# Side-chain changes at the interface of a minibinder with YmaF

The target is YmaF, an uncharacterized protein from Bacillus subtilis.

Target sequence: MNTLGLYQSDWSKAPPHAHAYHVKTTREQGHYHLIEGFTQPANGSNTDQHTHYYTGITSFENGHFHRYYGISGPAIPLADGTHYHEIEETTYLAYNEPIEIQYGGVVYDPGDDRRKTHRHTLKGKTREIVGNEPLGW

Starting binder sequence: RRGRANLEIYLVYRRIMFRMDRRYPRLAYRVRREFYRFMLRMLRSDDDDDFEDYFDDFRDALRDDERGPDGGALLRELFDDIRDLIRDFLRNR

Folding the sequences together gives this model.
Amino acid sequence: MNTLGLYQSDWSKAPPHAHAYHVKTTREQGHYHLIEGFTQPANGSNTDQHTHYYTGITSFENGHFHRYYGISGPAIPLADGTHYHEIEETTYLAYNEPIEIQYGGVVYDPGDDRRKTHRHTLKGKTREIVGNEPLGW
Amino acid sequence: RRGRANLEIYLVYRRIMFRMDRRYPRLAYRVRREFYRFMLRMLRSDDDDDFEDYFDDFRDALRDDERGPDGGALLRELFDDIRDLIRDFLRNR
């Protein structure tokens, strides 16, 4: 599946894989958000400098959440033959609670203008590999 | 075989979360949190026979949400698709 036009996995080669991540954002305006997710899949090994796209939403804090989208750093090898990636990105501006859902769109609570003007940074290392049988199991 | 099955489960999850994140962000975050825990149990398991129990725990954690209005339909679709993938894996291993 390719929701962003960026997924390029080929099942006939080394099995495609994704990575778990769990990070806290920076604290902004007295709060932070939690992010738990998985990267998009990619083909690659610990030696070929491949990257992963990642996207999602944060936890709700103070009546809002943020979206994020990024590309990881290249694979960084570990001694056990697995690898990880660094993720670092700035979120989009805040989205408040949806108040109306229709075809073609979602209307969000306009809220306080100050919510519209802040972003958070996420930074961390990916964790467990999903789908990489020769190296992950 | 296990790694491919886990990735296929993740791909179903990713497809449904794309819609849920936008429309039902509070539900979407709760589902992300519970799916993260579920997938880690799948990844760490030594015994494939436990997969249905892990799935049942994942679904049970979201039981009130599953019964809810419109977002519940997406959640039921997610559960049905994941259940089918687990059963197919166990049948064909």
């Amino acid at each position: 599946m390719n929701t962003l036009g960026l997924y390029q996995s080929d099942w006939s080669k080394a099995p495609p894989h994704a990575h778990a991540y769990h990070v806290k954002t920076t604290r902004e305006q007295g709060h932070y958000h939690l992010i738990e997710g998985f990267t998009q899949p990619a083909n690659g090994s610990n030696t070929d400098q491949h990257t992963h796209y990642y996207t999602g939403i944060t936890s709700f804090e103070n009546g809002h959440f943020h979206r994020y989208y990024g590309i990881s750093g290249p694979a960084i090898p570990l001694a056990d033959g697995t690898h990880y990636h660094e993720i670092e990105e700035t979120t989009y501006l805040a989205y408040n609670e949806p108040i109306e859902i229709q075809y073609g769109g979602v209307v969000y609570d306009p809220g306080d203008d100050r919510r519209k003007t802040h972003r958070h940074t996420l930074k961390g290392k990916t964790r467990e590999i999903v789908g990489n049988e020769p190296l992950g199991w | 075989r296990r790694g491919r099955a886990n990735l296929e489960i993740y791909l179903v999850y990713r497809r449904i979360m794309f819609r849920m994140d936008r429309r039902y962000p509070r539900l979407a975050y709760r589902v992300r949190r519970e799916f993260y825990r579920f997938m880690l149990r799948m990844l760490r398991s030594d015994d494939d026979d436990d997969f249905e129990d892990y799935f049942d725990d994942f679904r049970d954690a979201l039981r009130d949400d599953e019964r809810g209005p419109d977002g519940g339909a997406l959640l039921r679709e997610l559960f049905d698709d994941i259940r089918d993938l687990i059963r197919d894996f166990l049948r064909n291993r």

All structures described here are computed models, and the binding outcomes are predicted from them rather than measured.

## Helix 2 and the end of helix 1

The first step, M39F, replaces a helix 2 methionine that rests against target Phe38 and Val130. The result is a predicted loss, so the starting design remains the parent sequence, which changes only after a gain. Phenylalanine reaches the same partners, but binder Leu7 loses contact with target Val130. A rigid ring may fit this hydrophobic patch less well than a flexible chain.

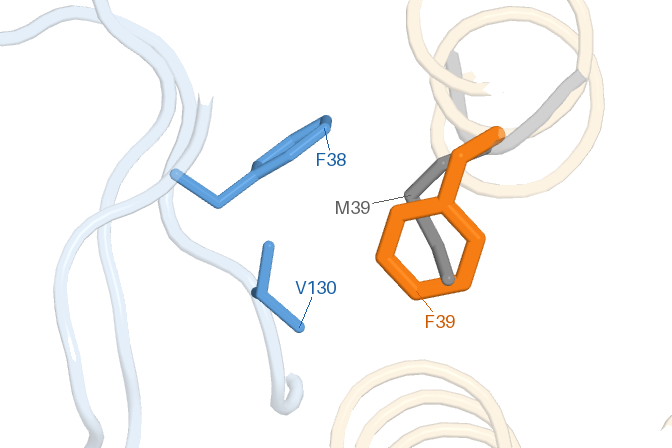
M39F beside target Phe38 and Val130, with the old side chain in gray, the new one in orange and target residues in blue. Each close-up shows one of several predicted models, with close polar atoms joined by dashes; some don't hold up in repeat predictions, and the text doesn't count them.

R26N shortens a helix 2 arginine that lies against target Phe60 and forms a salt bridge with Glu97. This too is a predicted loss. Asparagine keeps target Phe60, adds Pro98 and meets Glu97 through a hydrogen bond. The missing charge need not be the cause, since a short polar group may simply suit these nonpolar neighbours poorly.

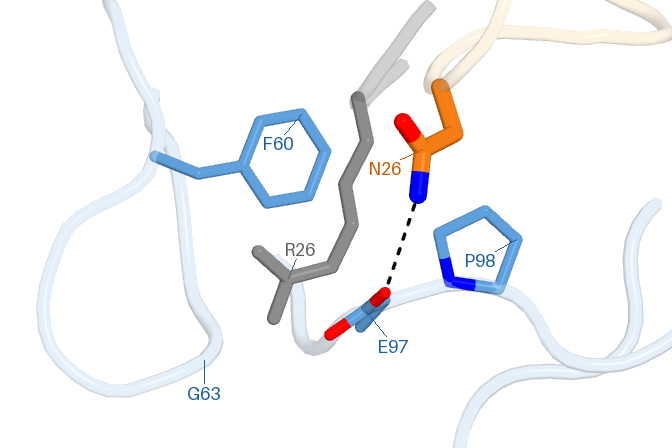
R26N with target Phe60, Glu97 and Pro98.

D21E lengthens a helix 1 aspartate that touches target Ile57. A predicted gain follows, and the mutation enters the parent sequence. Glutamate retains that contact, and its backbone hydrogen-bonds to target Arg67, while binder Arg32 gains a hydrogen bond to the backbone of target Glu36. With the charge unchanged, the extra length probably helps the binder settle against the target's strands.

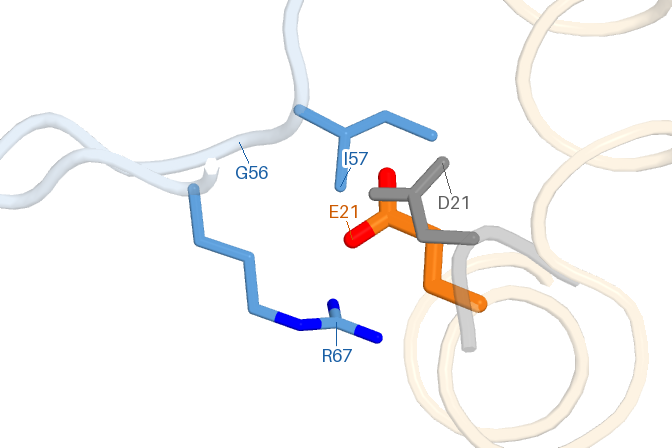
D21E with target Gly56, Ile57 and Arg67.

## The scaffold behind the contact face

V12A+D60E+F89Y alters positions in helices 1, 3 and 4, none in lasting contact with the target. The prediction is essentially unchanged, and the mutations are not kept. The new residues also stay clear of the target, and salt bridges that appear from binder Arg33 and Arg37 to target Glu36 bring no evident benefit.

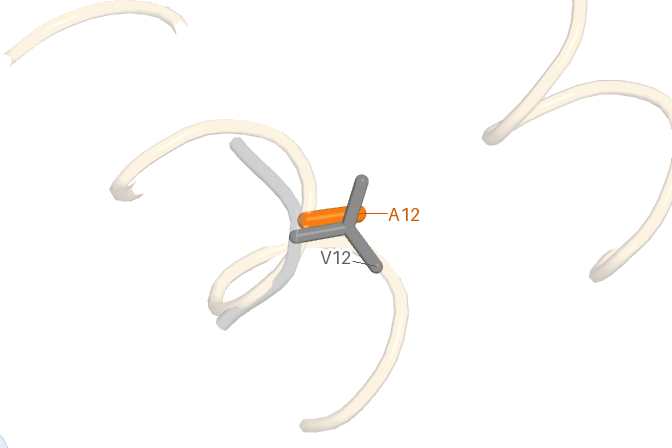
V12A, with no target residue near enough to be drawn.

Y54F removes the hydroxyl from a helix 3 tyrosine that has no stable target partner. Neither a gain nor a loss is predicted. Phenylalanine is equally uninvolved in the interface, which probably explains the indifference.

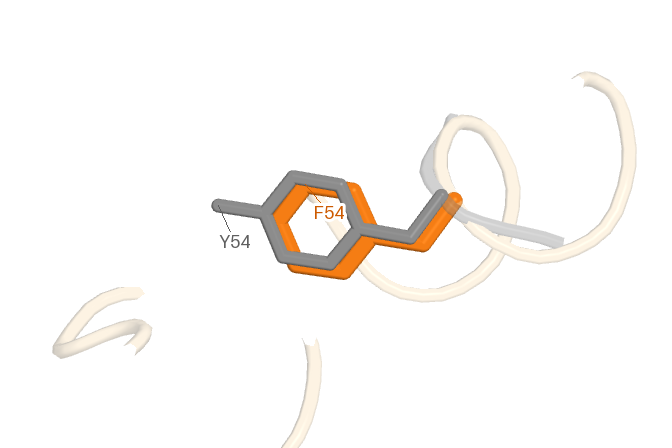
Y54F, with no target residue close enough to show.

## The surface around target Phe38 and Val130

The next step is Y10E+R23L+R33Y+Y36L. Binder Tyr10 contacts target Ala18 and Phe38 and hydrogen-bonds to the backbone of Phe38 and Thr39. Binder Arg23 touches target Ile101, binder Arg33 grazes target Glu36, and binder Tyr36 spans target Ala20 to His22 and Glu36 to Phe38. The predicted loss is large.

The binder adopts a different pose, with its Glu10 at target Tyr7 and Trp11, its Leu23 at target Ile101 and Val106, and its Tyr33 and Leu36 both at target Phe38. Removing two well-seated rings plausibly unsettles the original arrangement, although no single mutation can be blamed.

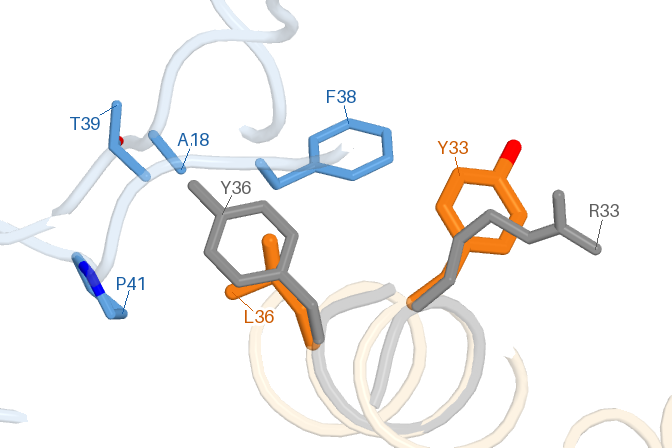
Y36L and R33Y near target Ala18, Phe38 and Pro41, with the old binder laid onto the new pose.

G3F places a ring near the start of helix 1, where glycine only brushes target Gly131, Asn132 and Trp137. The step ends in a predicted loss. Phenylalanine lies against target Trp11, Gly131 and Asn132, while binder Met39 parts from target Val130. Contact at the rim may come at a cost to the centre, though the contacts do not settle the cause.

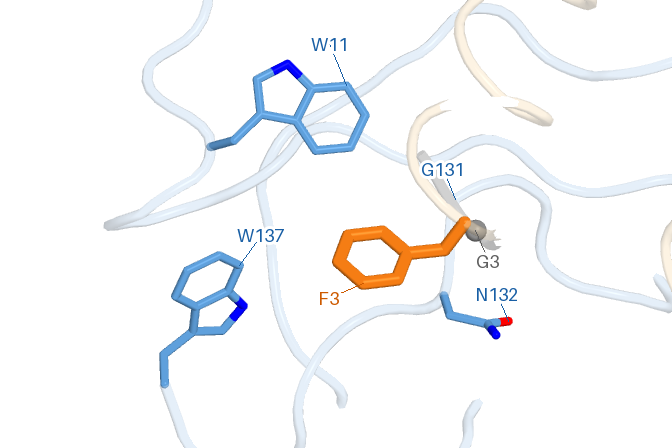
G3F among target Trp11, Gly131, Asn132 and Trp137.

Y10L+L11M+R22Q+L40R changes both contact helices. Beforehand, binder Tyr10 holds the target's Phe38 region, binder Leu11 touches target Pro41, binder Arg22 skims target Val106, and binder Leu40 lies against target Glu128. The combination yields a predicted gain, and all four mutations are carried forward.

Binder Leu10 gives up the tyrosine's hydrogen bonds but sits against target Phe38 and Val130. Binder Met11 reaches target Tyr7 as well as Pro41, and binder Gln22 remains marginal. Binder Arg40 takes over the salt bridge to target Glu128 from binder Arg44. Leucine on a nonpolar patch and arginine beside an acid are both plausible contributors, but their effects cannot be separated.

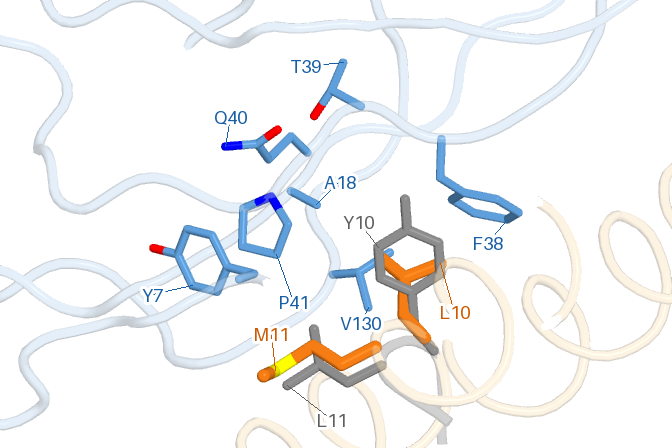
Y10L and L11M with target Tyr7, Phe38, Pro41 and Val130.

## The flanks of helix 1 and the strand at target Glu36

G3T puts a small polar side chain on the binder glycine that now skirts target Gly131 and Asn132. No appreciable change is predicted. Threonine touches target Gly131 and hydrogen-bonds to Asn132, but such a bond on a loop may be worth little more than the bonds to water it replaces.

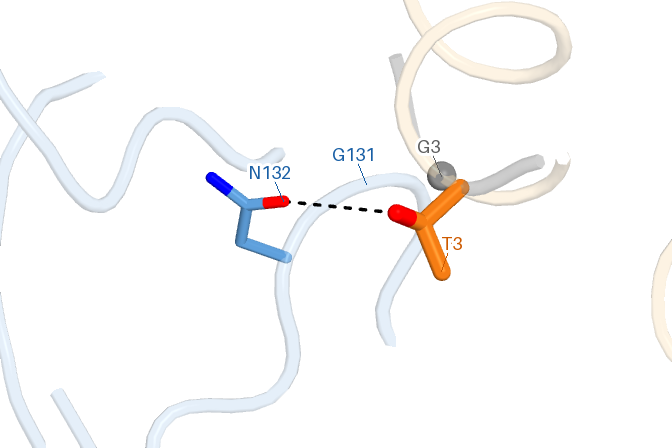
G3T beside target Gly131 and Asn132.

G3S+L7Y+R26Y replaces the same glycine, the binder leucine nestled among target Trp11, Pro16, His17, Pro41 and Gly131, and the binder arginine at target Phe60 and Glu97. The prediction stays level with the parent sequence. Binder Ser3 hydrogen-bonds to target Gly131 and Glu133, and binder Tyr7 keeps the leucine's partners while adding target Ser9. Binder Tyr26 stays on target Phe60 without the salt bridge. Preserved nonpolar contact may account for the tolerance, though opposing effects could also cancel.

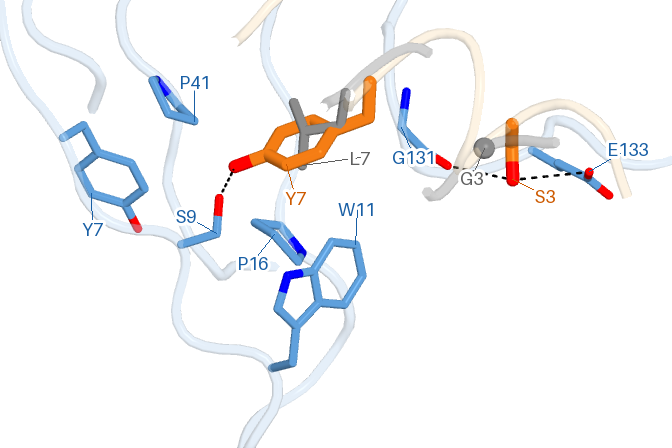
L7Y and G3S with target Ser9, Trp11, Pro16, Pro41, Gly131 and Glu133.

R32Q neutralizes a helix 2 arginine that leans on target Glu36 and hydrogen-bonds to its backbone. There is no clear predicted gain or loss. Glutamine preserves both interactions and also bonds to the backbone of target Ile57, suggesting that the positive charge is dispensable.

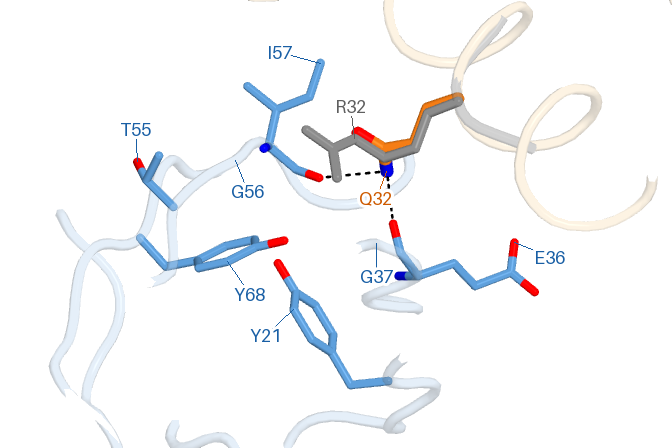
R32Q with target Glu36, Gly37 and Ile57.

G3Y introduces a tyrosine where the binder's glycine lightly meets target Gly131 and Asn132. The predicted outcome is neutral. The ring spreads over target Gly131, Asn132, Glu133 and Trp137, while binder Leu7 loses target Trp11. Bulk alone therefore seems not to explain the loss with phenylalanine, which arose in an earlier parent sequence.

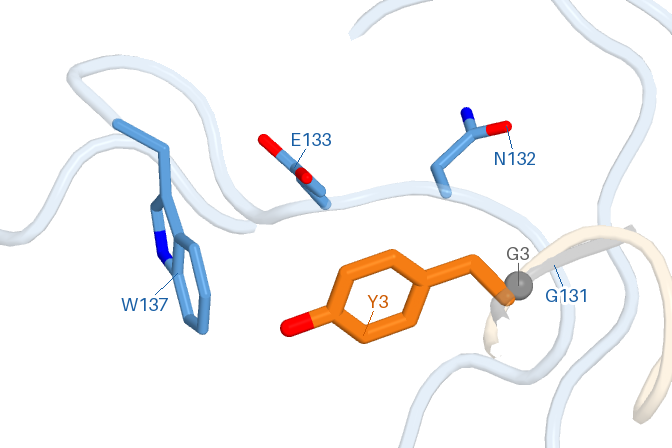
G3Y with target Gly131, Asn132, Glu133 and Trp137.

R14E reverses the charge of a helix 1 residue lying along target Thr39 and Gln40. The prediction hardly moves. Glutamate makes only glancing contact with target Phe38 through Pro41, so the arginine's contact with this uncharged stretch probably contributes little.

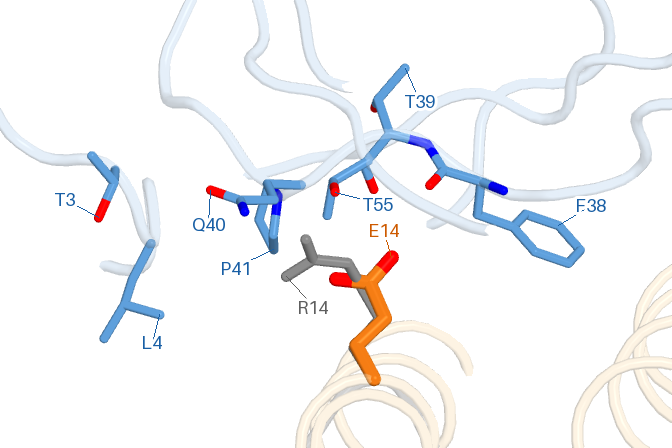
R14E near target Phe38, Thr39, Gln40 and Pro41.

In F18M+Q22R+Y24D+R32S, the outgoing phenylalanine touches target Leu4, and the glutamine grazes target Arg67, Val106 and Tyr108. The tyrosine, in the binder's loop, rests on target Ile101, and the arginine bonds to target Glu36. Predicted binding is about the same. Binder Met18 and Ser32 have no lasting partners, and binder Arg22 and Asp24 only skim the surface, which suggests that the surrendered contacts are peripheral.

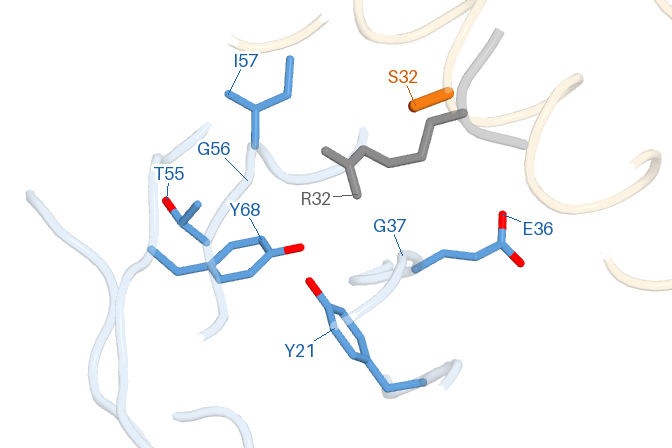
R32S with target Glu36, Gly37 and Ile57.

M11Q+R15Y+F18P+R32N exchanges the methionine at target Tyr7 and Pro41, an arginine without a steady partner, and the residues at target Leu4 and Glu36. Again neither gain nor loss is predicted. Binder Gln11 keeps the methionine's partners, binder Tyr15 finds target Leu6 and Tyr7, and binder Asn32 retains the backbone bond. Binder Pro18 has no stable contact, and although proline usually strains a helix, no net cost appears. None of the mutations in this section enters the parent sequence.

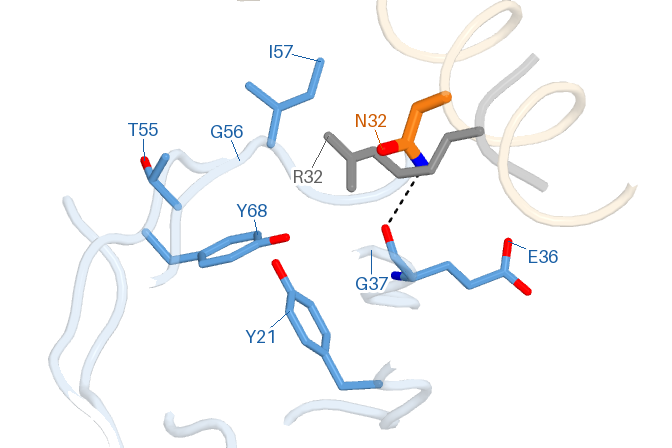
R32N with target Glu36, Gly37 and Ile57.

## Helix 2 along the target's strands and Phe60 loop

M11Y+Y29T+R33M+Y36R again replaces the methionine at target Tyr7 and Pro41, along with three helix 2 residues. Binder Tyr29 hydrogen-bonds to target Glu36 and touches Thr58 and Ser59, binder Arg33 brushes target Glu36, and binder Tyr36 covers target His22, Glu36 and Phe38. A predicted loss results.

Binder Tyr11 shifts to target Thr3 through Gly5, binder Thr29 meets target Ser59 and Phe60, and binder Met33 stays marginal. Binder Arg36 leaves target Phe38 and pairs with Glu128, close to the like charge of target Arg127. Lost aromatic contact and this repulsion are possible causes, though neither is isolated.

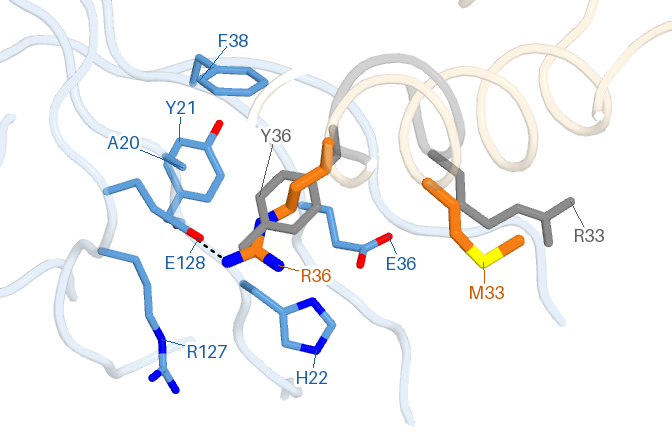
Y36R and R33M with target His22, Glu36, Phe38, Arg127 and Glu128.

M17K+Y29E+D70R replaces the tyrosine at target Glu36, Thr58 and Ser59, together with a helix 1 methionine and a loop aspartate that lack steady contacts. The step gives a slight predicted gain and becomes the parent sequence. Binder Lys17 hydrogen-bonds to the backbone of target Thr55, binder Glu29 lies against target Ser59 and Phe60, and binder Arg70 remains unengaged. Binder Arg32 now forms a salt bridge with target Glu36 in place of its backbone bond. These polar contacts may supply the small benefit, which belongs to the set as a whole.

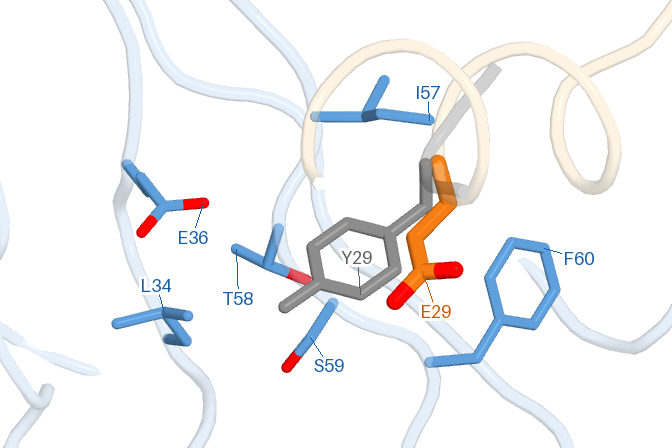
Y29E with target Glu36, Thr58, Ser59 and Phe60.

R26L substitutes leucine for the arginine that touches target Phe60 and Pro98 and pairs with Glu97. The prediction is effectively unchanged, and arginine stays. Leucine keeps the nonpolar contacts without the salt bridge. Taken with the asparagine and tyrosine variants, this suggests that nonpolar surface matters more here than charge.

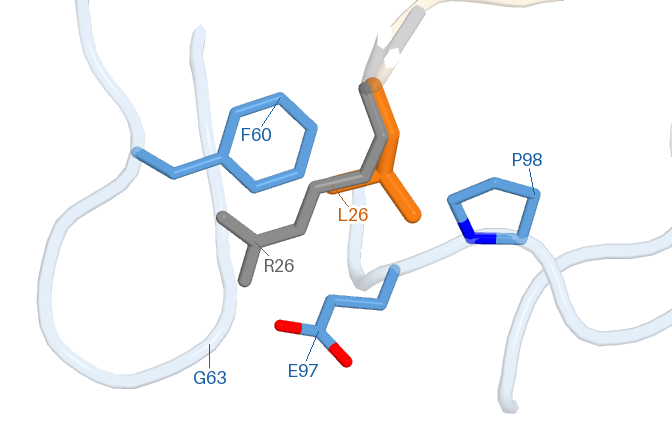
R26L with target Phe60, Glu97 and Pro98.

M11W+R23V+R32T+Y36H changes the methionine on target Pro41, an arginine skimming target Ile101, Gly105 and Val106, the arginine paired with target Glu36, and the tyrosine across target Ala20 and Glu36 to Phe38. The outcome is a predicted loss. Binder Trp11 moves to target Tyr7 and Gln8, binder Val23 touches target Ile101, and binder Thr32 meets target Glu36 without a salt bridge. Binder His36 retains only target Phe38. Its smaller footprint is a likely contributor, since every step that replaces binder Tyr36 fares worse, although always alongside other mutations.

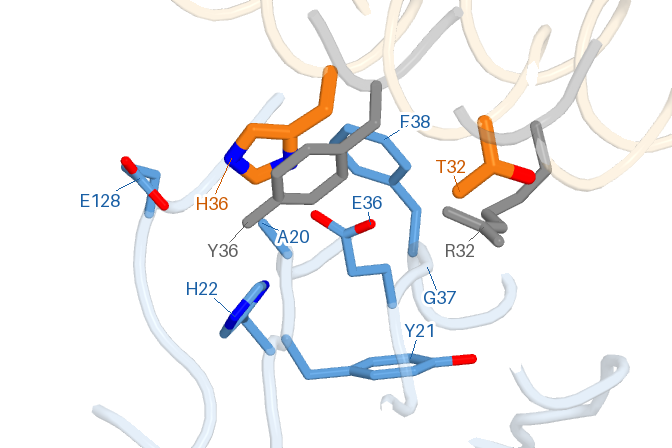
Y36H and R32T with target Ala20, Glu36, Gly37 and Phe38.

## The interface as a whole

The best design carries Y10L+L11M+M17K+D21E+R22Q+Y29E+L40R+D70R. It shows a large predicted gain over the starting binder, and its interface is modelled with confidence.

Final binder sequence: RRGRANLEILMVYRRIKFRMEQRYPRLAERVRREFYRFMRRMLRSDDDDDFEDYFDDFRDALRDDERGPRGGALLRELFDDIRDLIRDFLRNR

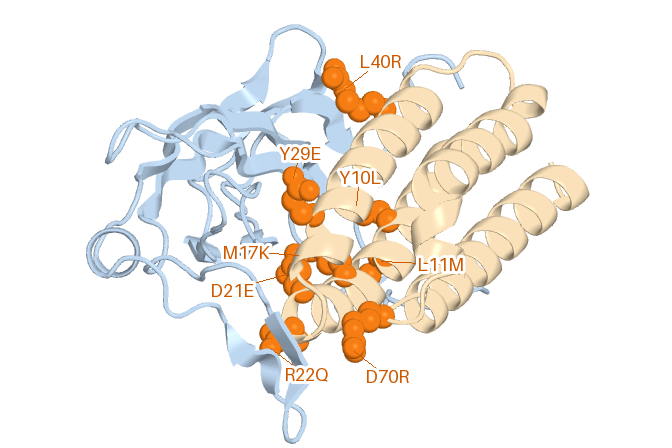
The final complex, with the target in pale blue, the binder in pale orange and side chains that differ from the start as orange spheres.

The predictions favor a hydrophobic centre in which binder Leu10, Phe35, Tyr36, Met39 and Leu43 cover the patch formed by target Phe38 and Val130. Beside it, binder Leu7 lies among target Trp11, Pro16 and Pro41, and binder Met11 also meets target Pro41. A second patch, around target Phe60 and Pro98, takes binder Pro25 and a residue with ample nonpolar surface at position 26, whether arginine, leucine or tyrosine.

Around these patches, the predictions favor glutamate over aspartate at binder position 21, the only gain traced to a single mutation. Binder Arg40 opposite target Glu128, binder Lys17 at the backbone of target Thr55 and binder Glu29 by target Ser59 are supported only as members of groups. Binder positions 14 and 32 tolerate varied polar side chains, while extra contacts from position 3 earn nothing.

The changes to avoid, on these predictions, are phenylalanine at binder position 39 or 3, asparagine at 26, and combinations that remove binder Tyr36, particularly the one that also puts glutamate at position 10, in the hydrophobic centre.